The target was the short-chain dehydrogenase/reductase SDR from Streptomyces.

Target sequence: MGIASHRGSHGSAVGAATRGALLAMLPSLALELAPRRIRVDTVSPGATETPLFDKLGIPRSGRDAMRTKIPFERFGSSQEVAEVVAFLASDAAGYVTGQDVAVAGGYGLRA

Starting binder sequence: MEVEEVEYEGSGPVAVIDPYNDKNKATVIEDLEGDPAVKVKRPENFDKFSEEQKKAAKRAIKLMKETVKLVQKLFQ

Backbone model:
């Protein structure tokens, strides 16, 4: 899950718990909002390229180790996340609701 | 909404809440971790929520934000 610099703990357990909570509550929220003709979805970003790697002094070996945990073997970009957000906000997503979309290159799918 | 109307800074999860009918969409895009991770260039689309829809959307955002905060607090 996200590695934003200004948030508290950033671990796989925190990310998994956060996404799990959203996955659990979204169906109920979507059902409550549907009579008011409101869709609700979330986007859960995985590891993205960030200038923060340099500011935190994370060496190349540490970044390489992080990438090996991602099935796509690369970080995502902020633009890739923004495109999914824009899609969910568009008319093309008009029949989508109650969904959390992980934009994570497959991170989190391993057993 | 068009892709260039959204900027994401790589922060945590983002909620997208959108009233739907054929052409009268208004979108709330909310960073669930407290600081805006997403900027939207859309002043006219936001104004199309009815008062009832705004109330319901704000309640949903509050519940999601409080849930995310609670989970993060438990892992500190």
């Amino acid at each position: 899950m996200g590695i934003a610099s200004h948030r508290g703990s950033h671990g796989s357990a925190v990310g998994a718990a956060t996404r799990g909570a959203l996955l659990a509550m979204l169906p109920s929220l979507a059902l409550e909002l549907a009579p008011r003709r409101i869709r609700v979805d979330t986007v859960s970003p995985g590891a993205t390229e960030t200038p923060l790697f340099d500011k935190l002094g994370i060496p190349r070996s540490g970044r390489d180790a992080m990438r090996t945990k991602i099935p796509f073997e690369r970080f995502g970009s902020s633009q890739e996340v923004a495109e999914v957000v824009a899609f969910l906000a568009s008319d093309a997503a008009g029949y989508v609701t109650g969904q959390d979309v992980a934009v994570a290159g497959g991170y989190g799918l391993r057993a | 909404m068009e892709v260039e109307e959204v900027e994401y800074e790589g922060s945590g999860p983002v909620a997208v809440i959108d009233p739907y009918n054929d052409k009268n969409k208004a979108t709330v895009i909310e960073d669930l971790e407290g600081d805006p991770a997403v900027k939207v260039k859309r002043p006219e689309n936001f104004d199309k929520f009815s008062e009832e829809q705004k109330k319901a959307a704000k309640r949903a955002i509050k519940l999601m934000k409080e849930t995310v905060k609670l989970v993060q607090k438990l892992f500190q």

All structures and outcomes described here were computed, and none was confirmed by experiment.

## Trial 1: Y8A+A60W

The binder's Tyr8 packed against target Pro45 and Val81 and made a backbone hydrogen bond with Ser78, while its Ala60 grazed target Leu29 and Leu33. Y8A+A60W was expected to weaken binding greatly and was discarded. No reliable pose emerged. Losing the aromatic ring or crowding the helix with tryptophan could each have been responsible.

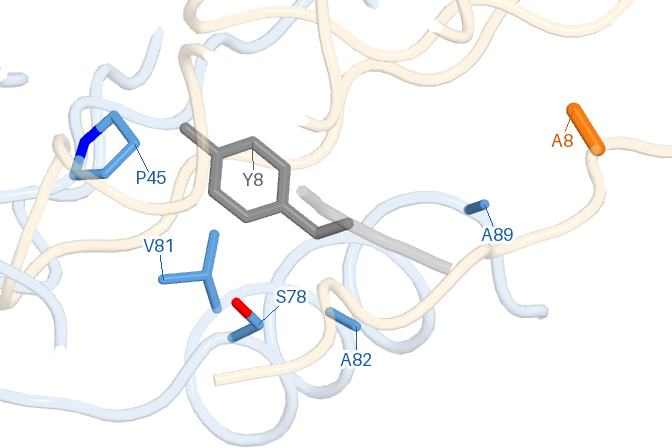
Y8A overlaid on the earlier pose near target Pro45, Ser78 and Val81, with the old side chain gray, the new one orange and target residues blue. Each close-up shows one of several predicted models, with close polar atoms joined by dashes; a bond that most other predictions lack is treated as absent in the text.

## Trial 2: V3D+V16T

The binder's Val3 lay against target Glu83, and its Val16 paired backbones with Asp41 and packed on Leu88 and Ala89. Bearing V3D+V16T, the binder was predicted to bind less strongly and was dropped. Its placement was uncertain, but an acid beside a glutamate and a hydroxyl in a nonpolar patch were both plausible liabilities.

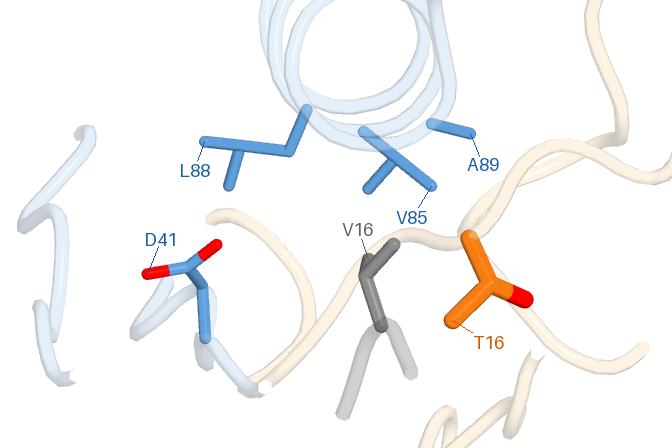
V16T overlaid on the earlier pose near target Asp41, Val85, Leu88 and Ala89.

## Trial 3: A15R+P19K

Binder Ala15 brushed target Asp41 and Thr42, and binder Pro19 brushed Arg37 and Ile38. Predicted affinity for A15R+P19K fell sharply, and neither mutation was kept. No dependable pose was found. Either long, charged side chain might have disturbed the pairing of binder and target strands.

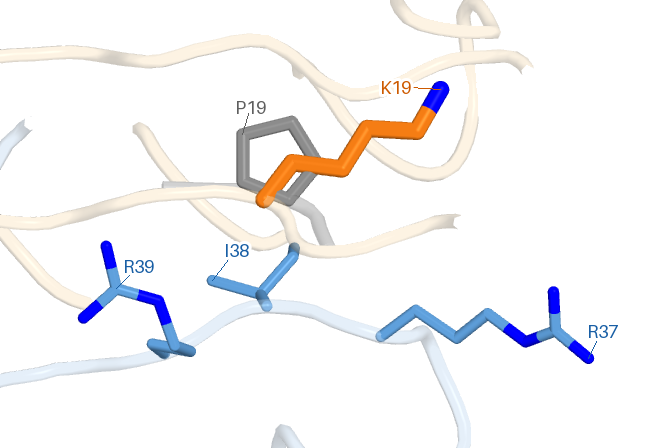
P19K with target Arg37, Ile38 and Arg39.

## Trial 4: V14R

The binder's Val14 hydrogen-bonded to target Val43, backbone to backbone. What V14R produced was weaker predicted binding, and it was set aside. The pose was unresolved, though a charge probably suited these nonpolar surroundings poorly.

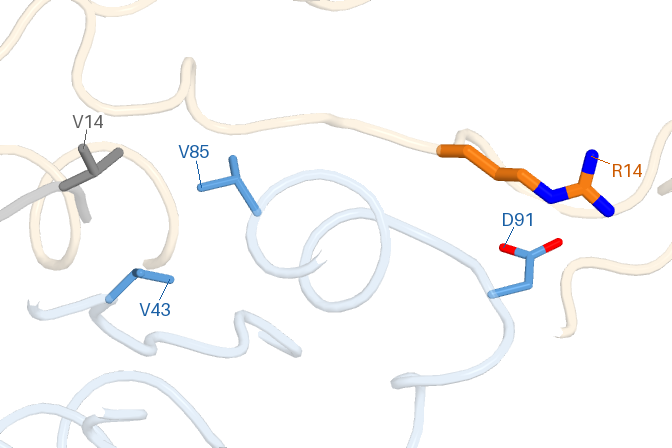
V14R overlaid on the earlier pose near target Val43, Val85 and Asp91.

## Trial 5: A15S

Binder Ala15, in light contact with target Asp41 and Thr42, was changed alone. The model said A15S weakened the interface greatly, so alanine stayed. The variant could not be placed with confidence. That one hydroxyl mattered so much suggested a snug site intolerant of polarity.

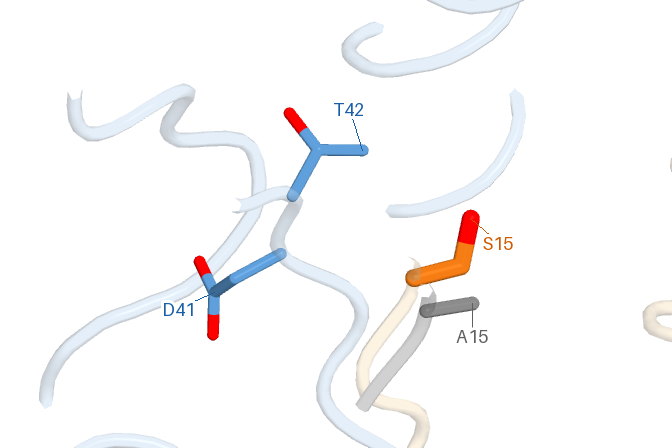
A15S with target Asp41 and Thr42.

## Trial 6: Y8L+V14L

The binder's Tyr8 rested on target Pro45 and Val81, and its Val14 paired with Val43. According to the prediction, Y8L+V14L made the binder worse at holding the target, and the starting sequence remained the best design so far. No trustworthy pose was obtained. Leucine may have been a poor substitute for the flat ring, though the two mutations could not be separated.

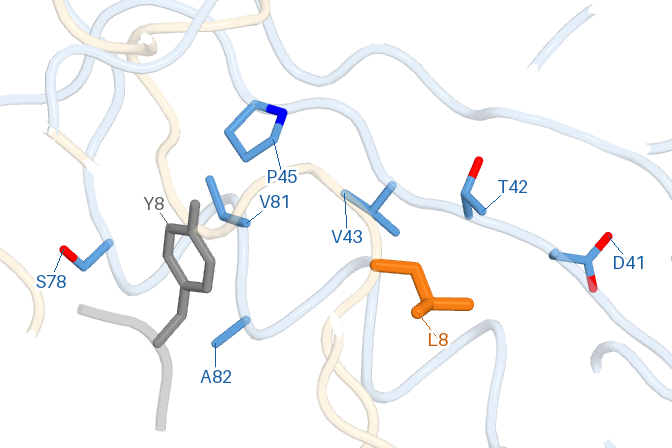
Y8L overlaid on the earlier pose near target Pro45, Ser78 and Val81.

## Trial 7: P36K+F49L

The binder's loop residues Pro36 and Phe49 had no lasting contact with the target. P36K+F49L was expected to improve binding and became the best design so far. Neither new residue engaged the target, although binder Val14 now packed on target Val85. Any benefit was presumably indirect, since the contacts at the mutated sites did not explain it.

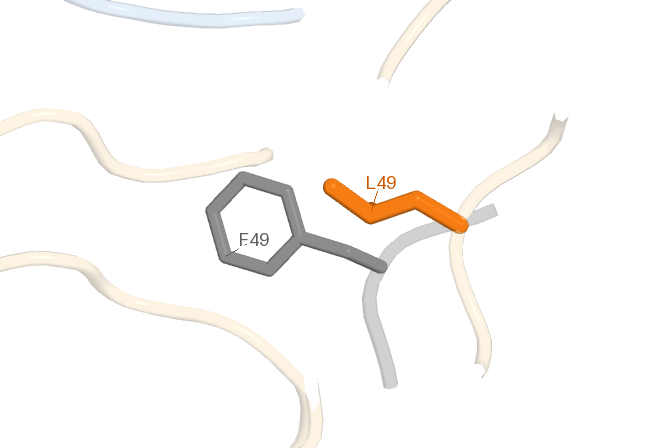
F49L, with no target residue near enough to be drawn.

## Trial 8: P19I

Binder Pro19 only skimmed target Arg37 and Ile38. Bearing P19I, the binder was predicted to bind more strongly, and the mutation was carried forward. Ile19 packed on target Ile38, and binder Asp22 gained a salt bridge to Arg37. Meanwhile, binder Gln53 left Ile38 and binder Arg59 lost its bridge to Glu32. Isoleucine suits a strand better than proline does, and probably gave Ile38 a fuller nonpolar partner.

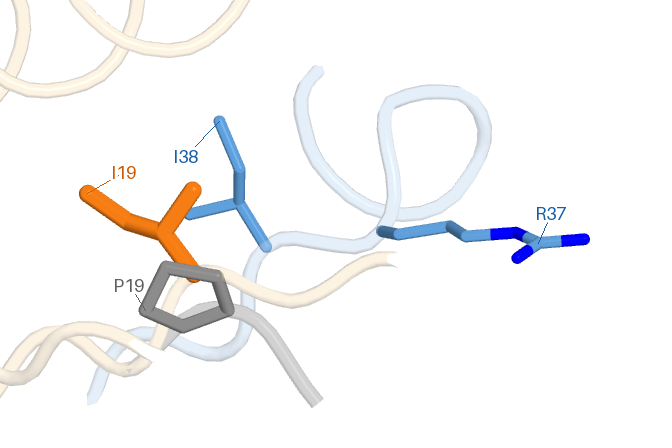
P19I with target Arg37 and Ile38.

## Trial 9: I29V+V71L

The binder's Ile29 packed on target Val85, and its helical Val71 on Ala17 and Thr18. Predicted affinity for I29V+V71L stayed about the same, and the pair was not adopted. Val29 still reached Val85, Leu71 kept only Ala17, and binder Val14 lost Val85. Modest nonpolar swaps appeared tolerable here.

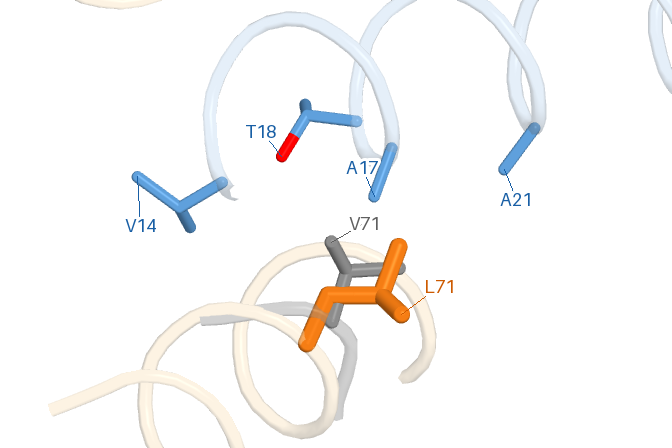
V71L with target Val14, Ala17, Thr18 and Ala21.

## Trial 10: A15L+Y20F

Binder Ala15 sat lightly against target Asp41 and Thr42, while binder Tyr20 packed on Arg37 and paired with its backbone. What A15L+Y20F produced was weaker modelled binding, and it was rejected. Phe20 preserved both interactions, but Leu15 gained no firm packing. Binder Met64 lost target Val40 while gaining Leu26, and binder Val68 lost Leu22. Bulk at position 15 may have displaced the helix.

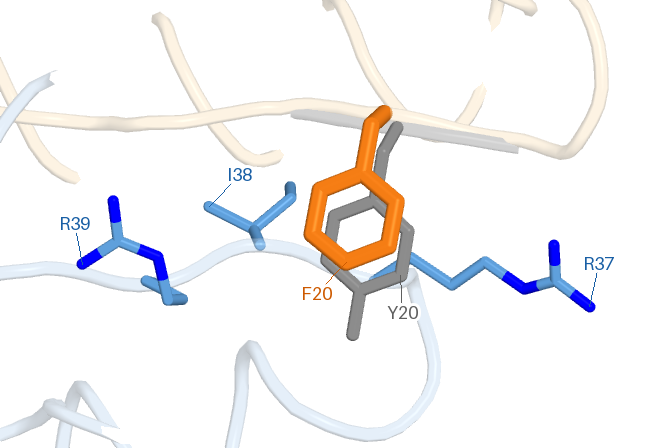
Y20F with target Arg37, Ile38 and Arg39.

## Trial 11: A15R+F75I

Binder Ala15 bordered target Asp41 and Thr42, and binder Phe75 covered target Ala13, Val14 and Ala17. The model said A15R+F75I weakened the interface severely, and it went no further. Arg15 formed no salt bridge with Asp41, and Ile75 reached only target Val14. Both poor fit at position 15 and lost aromatic coverage could have contributed.

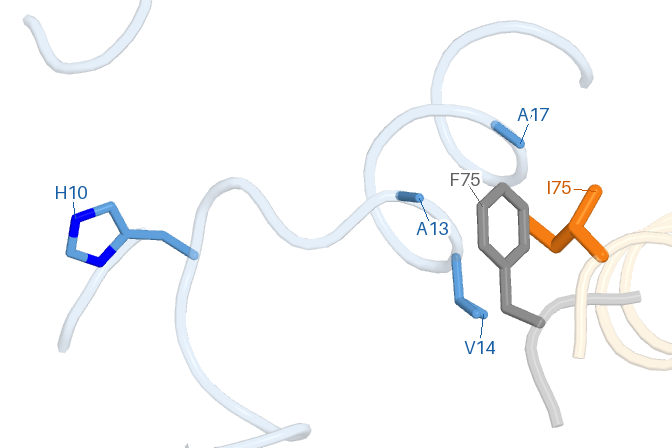
F75I with target His10, Ala13, Val14 and Ala17.

## Trial 12: E52S

Glu52, on the binder's helix, formed a salt bridge with target Arg36. According to the prediction, E52S left the binder about as good at holding the target, and glutamate was retained. Ser52 hydrogen-bonded to the same arginine, which perhaps made up for the lost charge pair.

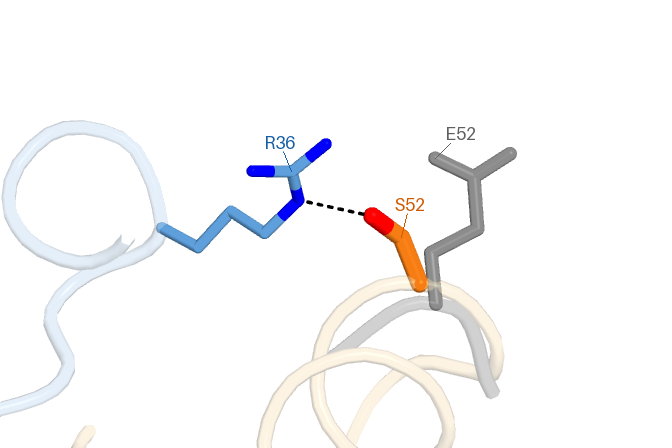
E52S with target Arg36.

## Trial 13: A57L

The binder's helical Ala57 made only glancing contact with target Ile38. A57L was expected to weaken binding and was discarded. Leucine packed no better on Ile38, and binder Val14 lost target Val85. The added bulk may have strained the binder's own packing.

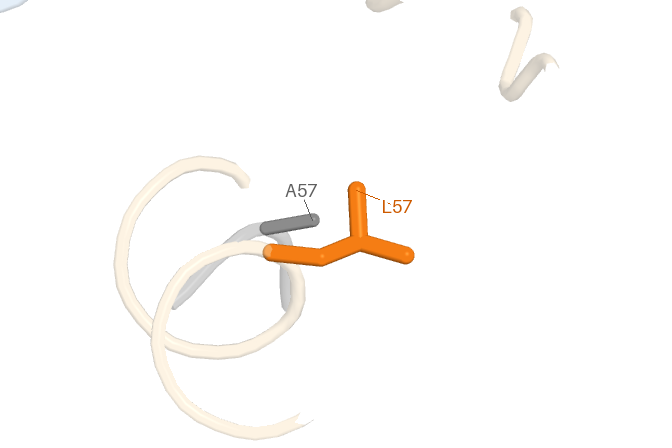
A57L, with no target residue within drawing distance.

## Trial 14: V6I+E44P

The binder's Val6 packed on target Ala82, Val85 and Ala86, whereas its loop residue Glu44 had no consistent partner on the target. Bearing V6I+E44P, the binder was predicted to bind more strongly and became the best design so far. Ile6 kept Val85 and Ala86, binder Val3 gained Ala86, and Pro44 stayed clear of the target. Better nonpolar fit or a stiffer loop might have helped, but neither mutation was tested alone.

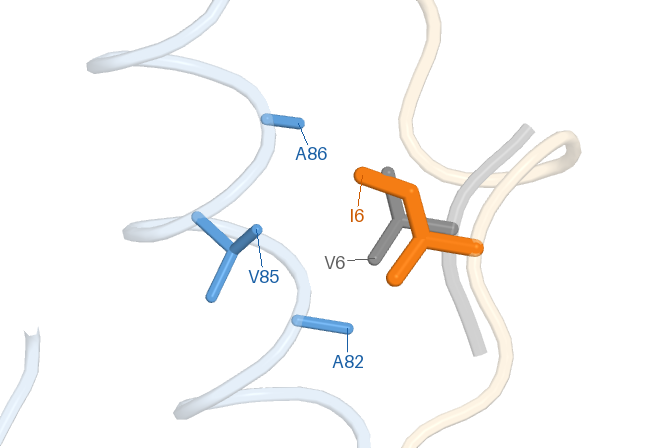
V6I with target Ala82, Val85 and Ala86.

## Trial 15: V14M+L32M

Binder Val14 paired with target Val43 and packed on Val85, and binder Leu32 touched Leu22. Predicted affinity for V14M+L32M was essentially unchanged, and the pair was left out. Met14 kept its predecessor's contacts and added packing on Val43 and Pro45, while Met32 lost hold of Leu22. The gain and the loss may have cancelled.

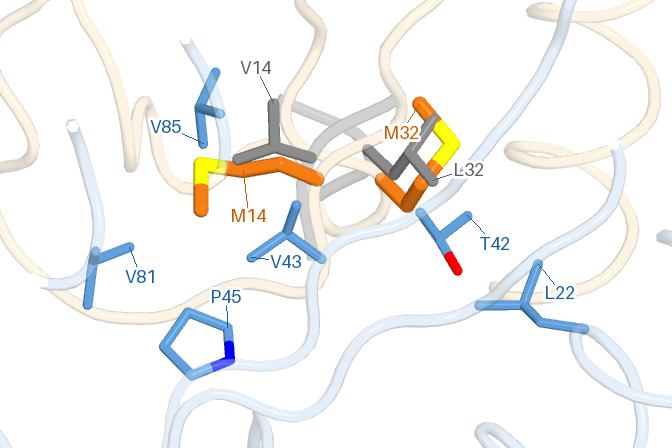
V14M+L32M with target Leu22, Val43, Pro45 and Val85.

## Trial 16: Q72N

The binder's Gln72 leaned on target Val14. What Q72N produced was much the same predicted binding, so glutamine stayed. The shorter Asn72 hydrogen-bonded to target Thr18 instead, apparently an even trade.

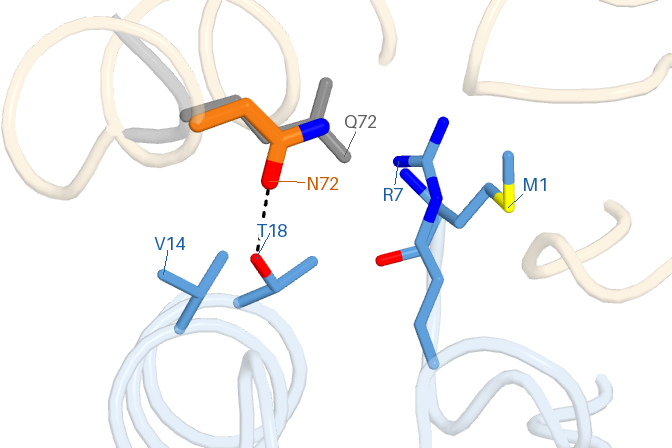
Q72N with target Val14 and Thr18.

## Trial 17: Q53S+T67L

Binder Gln53 hydrogen-bonded to the backbone of target Arg36, and binder Thr67 packed on Met25. The model said Q53S+T67L weakened the interface, and it was dropped. Ser53 lost the hydrogen bond, probably through lack of reach. Leu67 spread across target Ala21, Leu22 and Met25, but binder Met64 lost Met25 and binder Tyr20 no longer packed on Arg37. These losses may have outweighed the new packing.

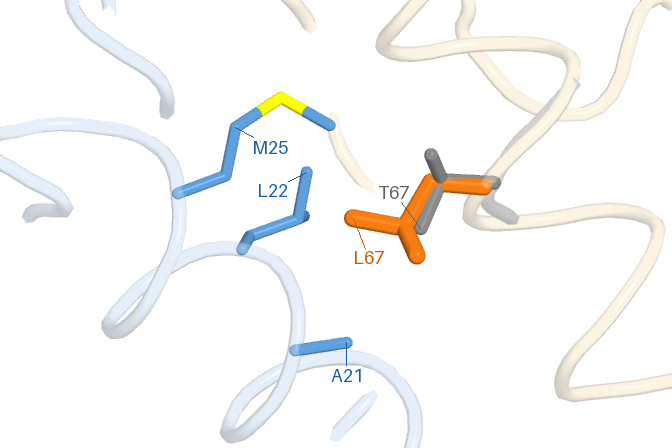
T67L with target Ala21, Leu22 and Met25.

## Trial 18: S11I+M64Y

The binder's Ser11 grazed target Ser5, His6 and Pro45, while its Met64 nestled among Leu22, Met25, Leu29 and Val40. According to the prediction, S11I+M64Y made the binder worse at holding the target, and it was not kept. Ile11 made only faint contacts, and Tyr64 lost Val40. The pocket seemed to prefer a flexible, nonpolar chain.

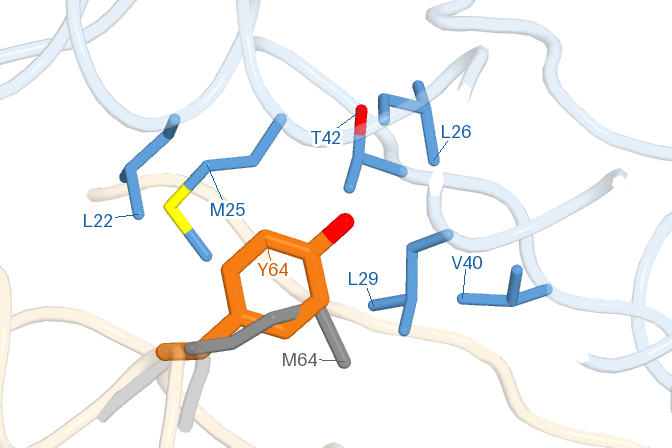
M64Y with target Leu22, Met25, Leu29 and Val40.

## Trial 19: V16N+M64Q

Binder Val16 paired with target Asp41 and packed on Val85, Leu88 and Ala89, and binder Met64 filled the pocket lined by Leu22, Met25, Leu29 and Val40. V16N+M64Q was expected to weaken binding and was rejected. Asn16 hydrogen-bonded to the backbones of Val85 and Leu88 but no longer packed on Val85, and Gln64 lost Val40. The new bonds probably failed to repay the cost of burying polar amides.

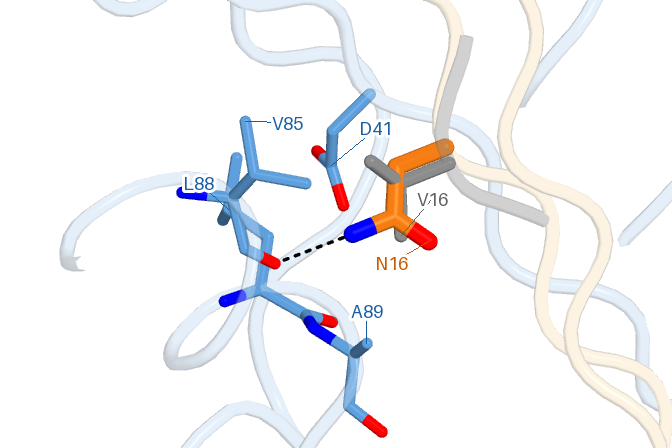
V16N with target Asp41, Val85, Leu88 and Ala89.

## What the predictions favored

The best design overall came from trial 14 and carried P19I+P36K+E44P+F49L+V6I. It had a confidently modelled interface and was predicted to bind far better than the starting design.

Final binder sequence: MEVEEIEYEGSGPVAVIDIYNDKNKATVIEDLEGDKAVKVKRPPNFDKLSEEQKKAAKRAIKLMKETVKLVQKLFQ

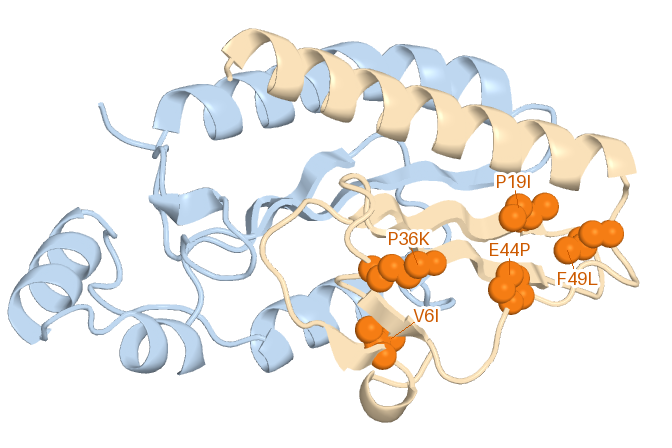
The whole final complex, with the target pale blue, the binder pale orange and side chains that differ from the start as orange spheres.

The predictions favored a binder strand whose positions 14, 16, 18 and 20 paired backbones with target Val43, Asp41, Arg39 and Arg37. Along it, they favored nonpolar side chains at 14 and 16, alanine at 15 and isoleucine at 19. Binder Asp18, Asp22 and Lys25 supplied complementary charges for target Arg39, Arg37 and Asp91.

Nonpolar packing flanked this strand. On one side, binder Val3, Ile6, Tyr8 and Ile29 covered the target helix from Ser78 to Ala86. On the other, flexible Met64 reached target Val40, aromatic Phe75 spanned target Ala13 to Ala17, and Gln53 added a hydrogen bond to the backbone of Arg36. Binder positions 52 and 72 each accepted a shorter polar side chain.

The clearest things to avoid were serine at binder position 15, arginine at 14 and leucine at 57. Paired mutations also argued, less directly, against bulk at 15, polar groups at 16 and 64, and removing the rings at 8 and 75.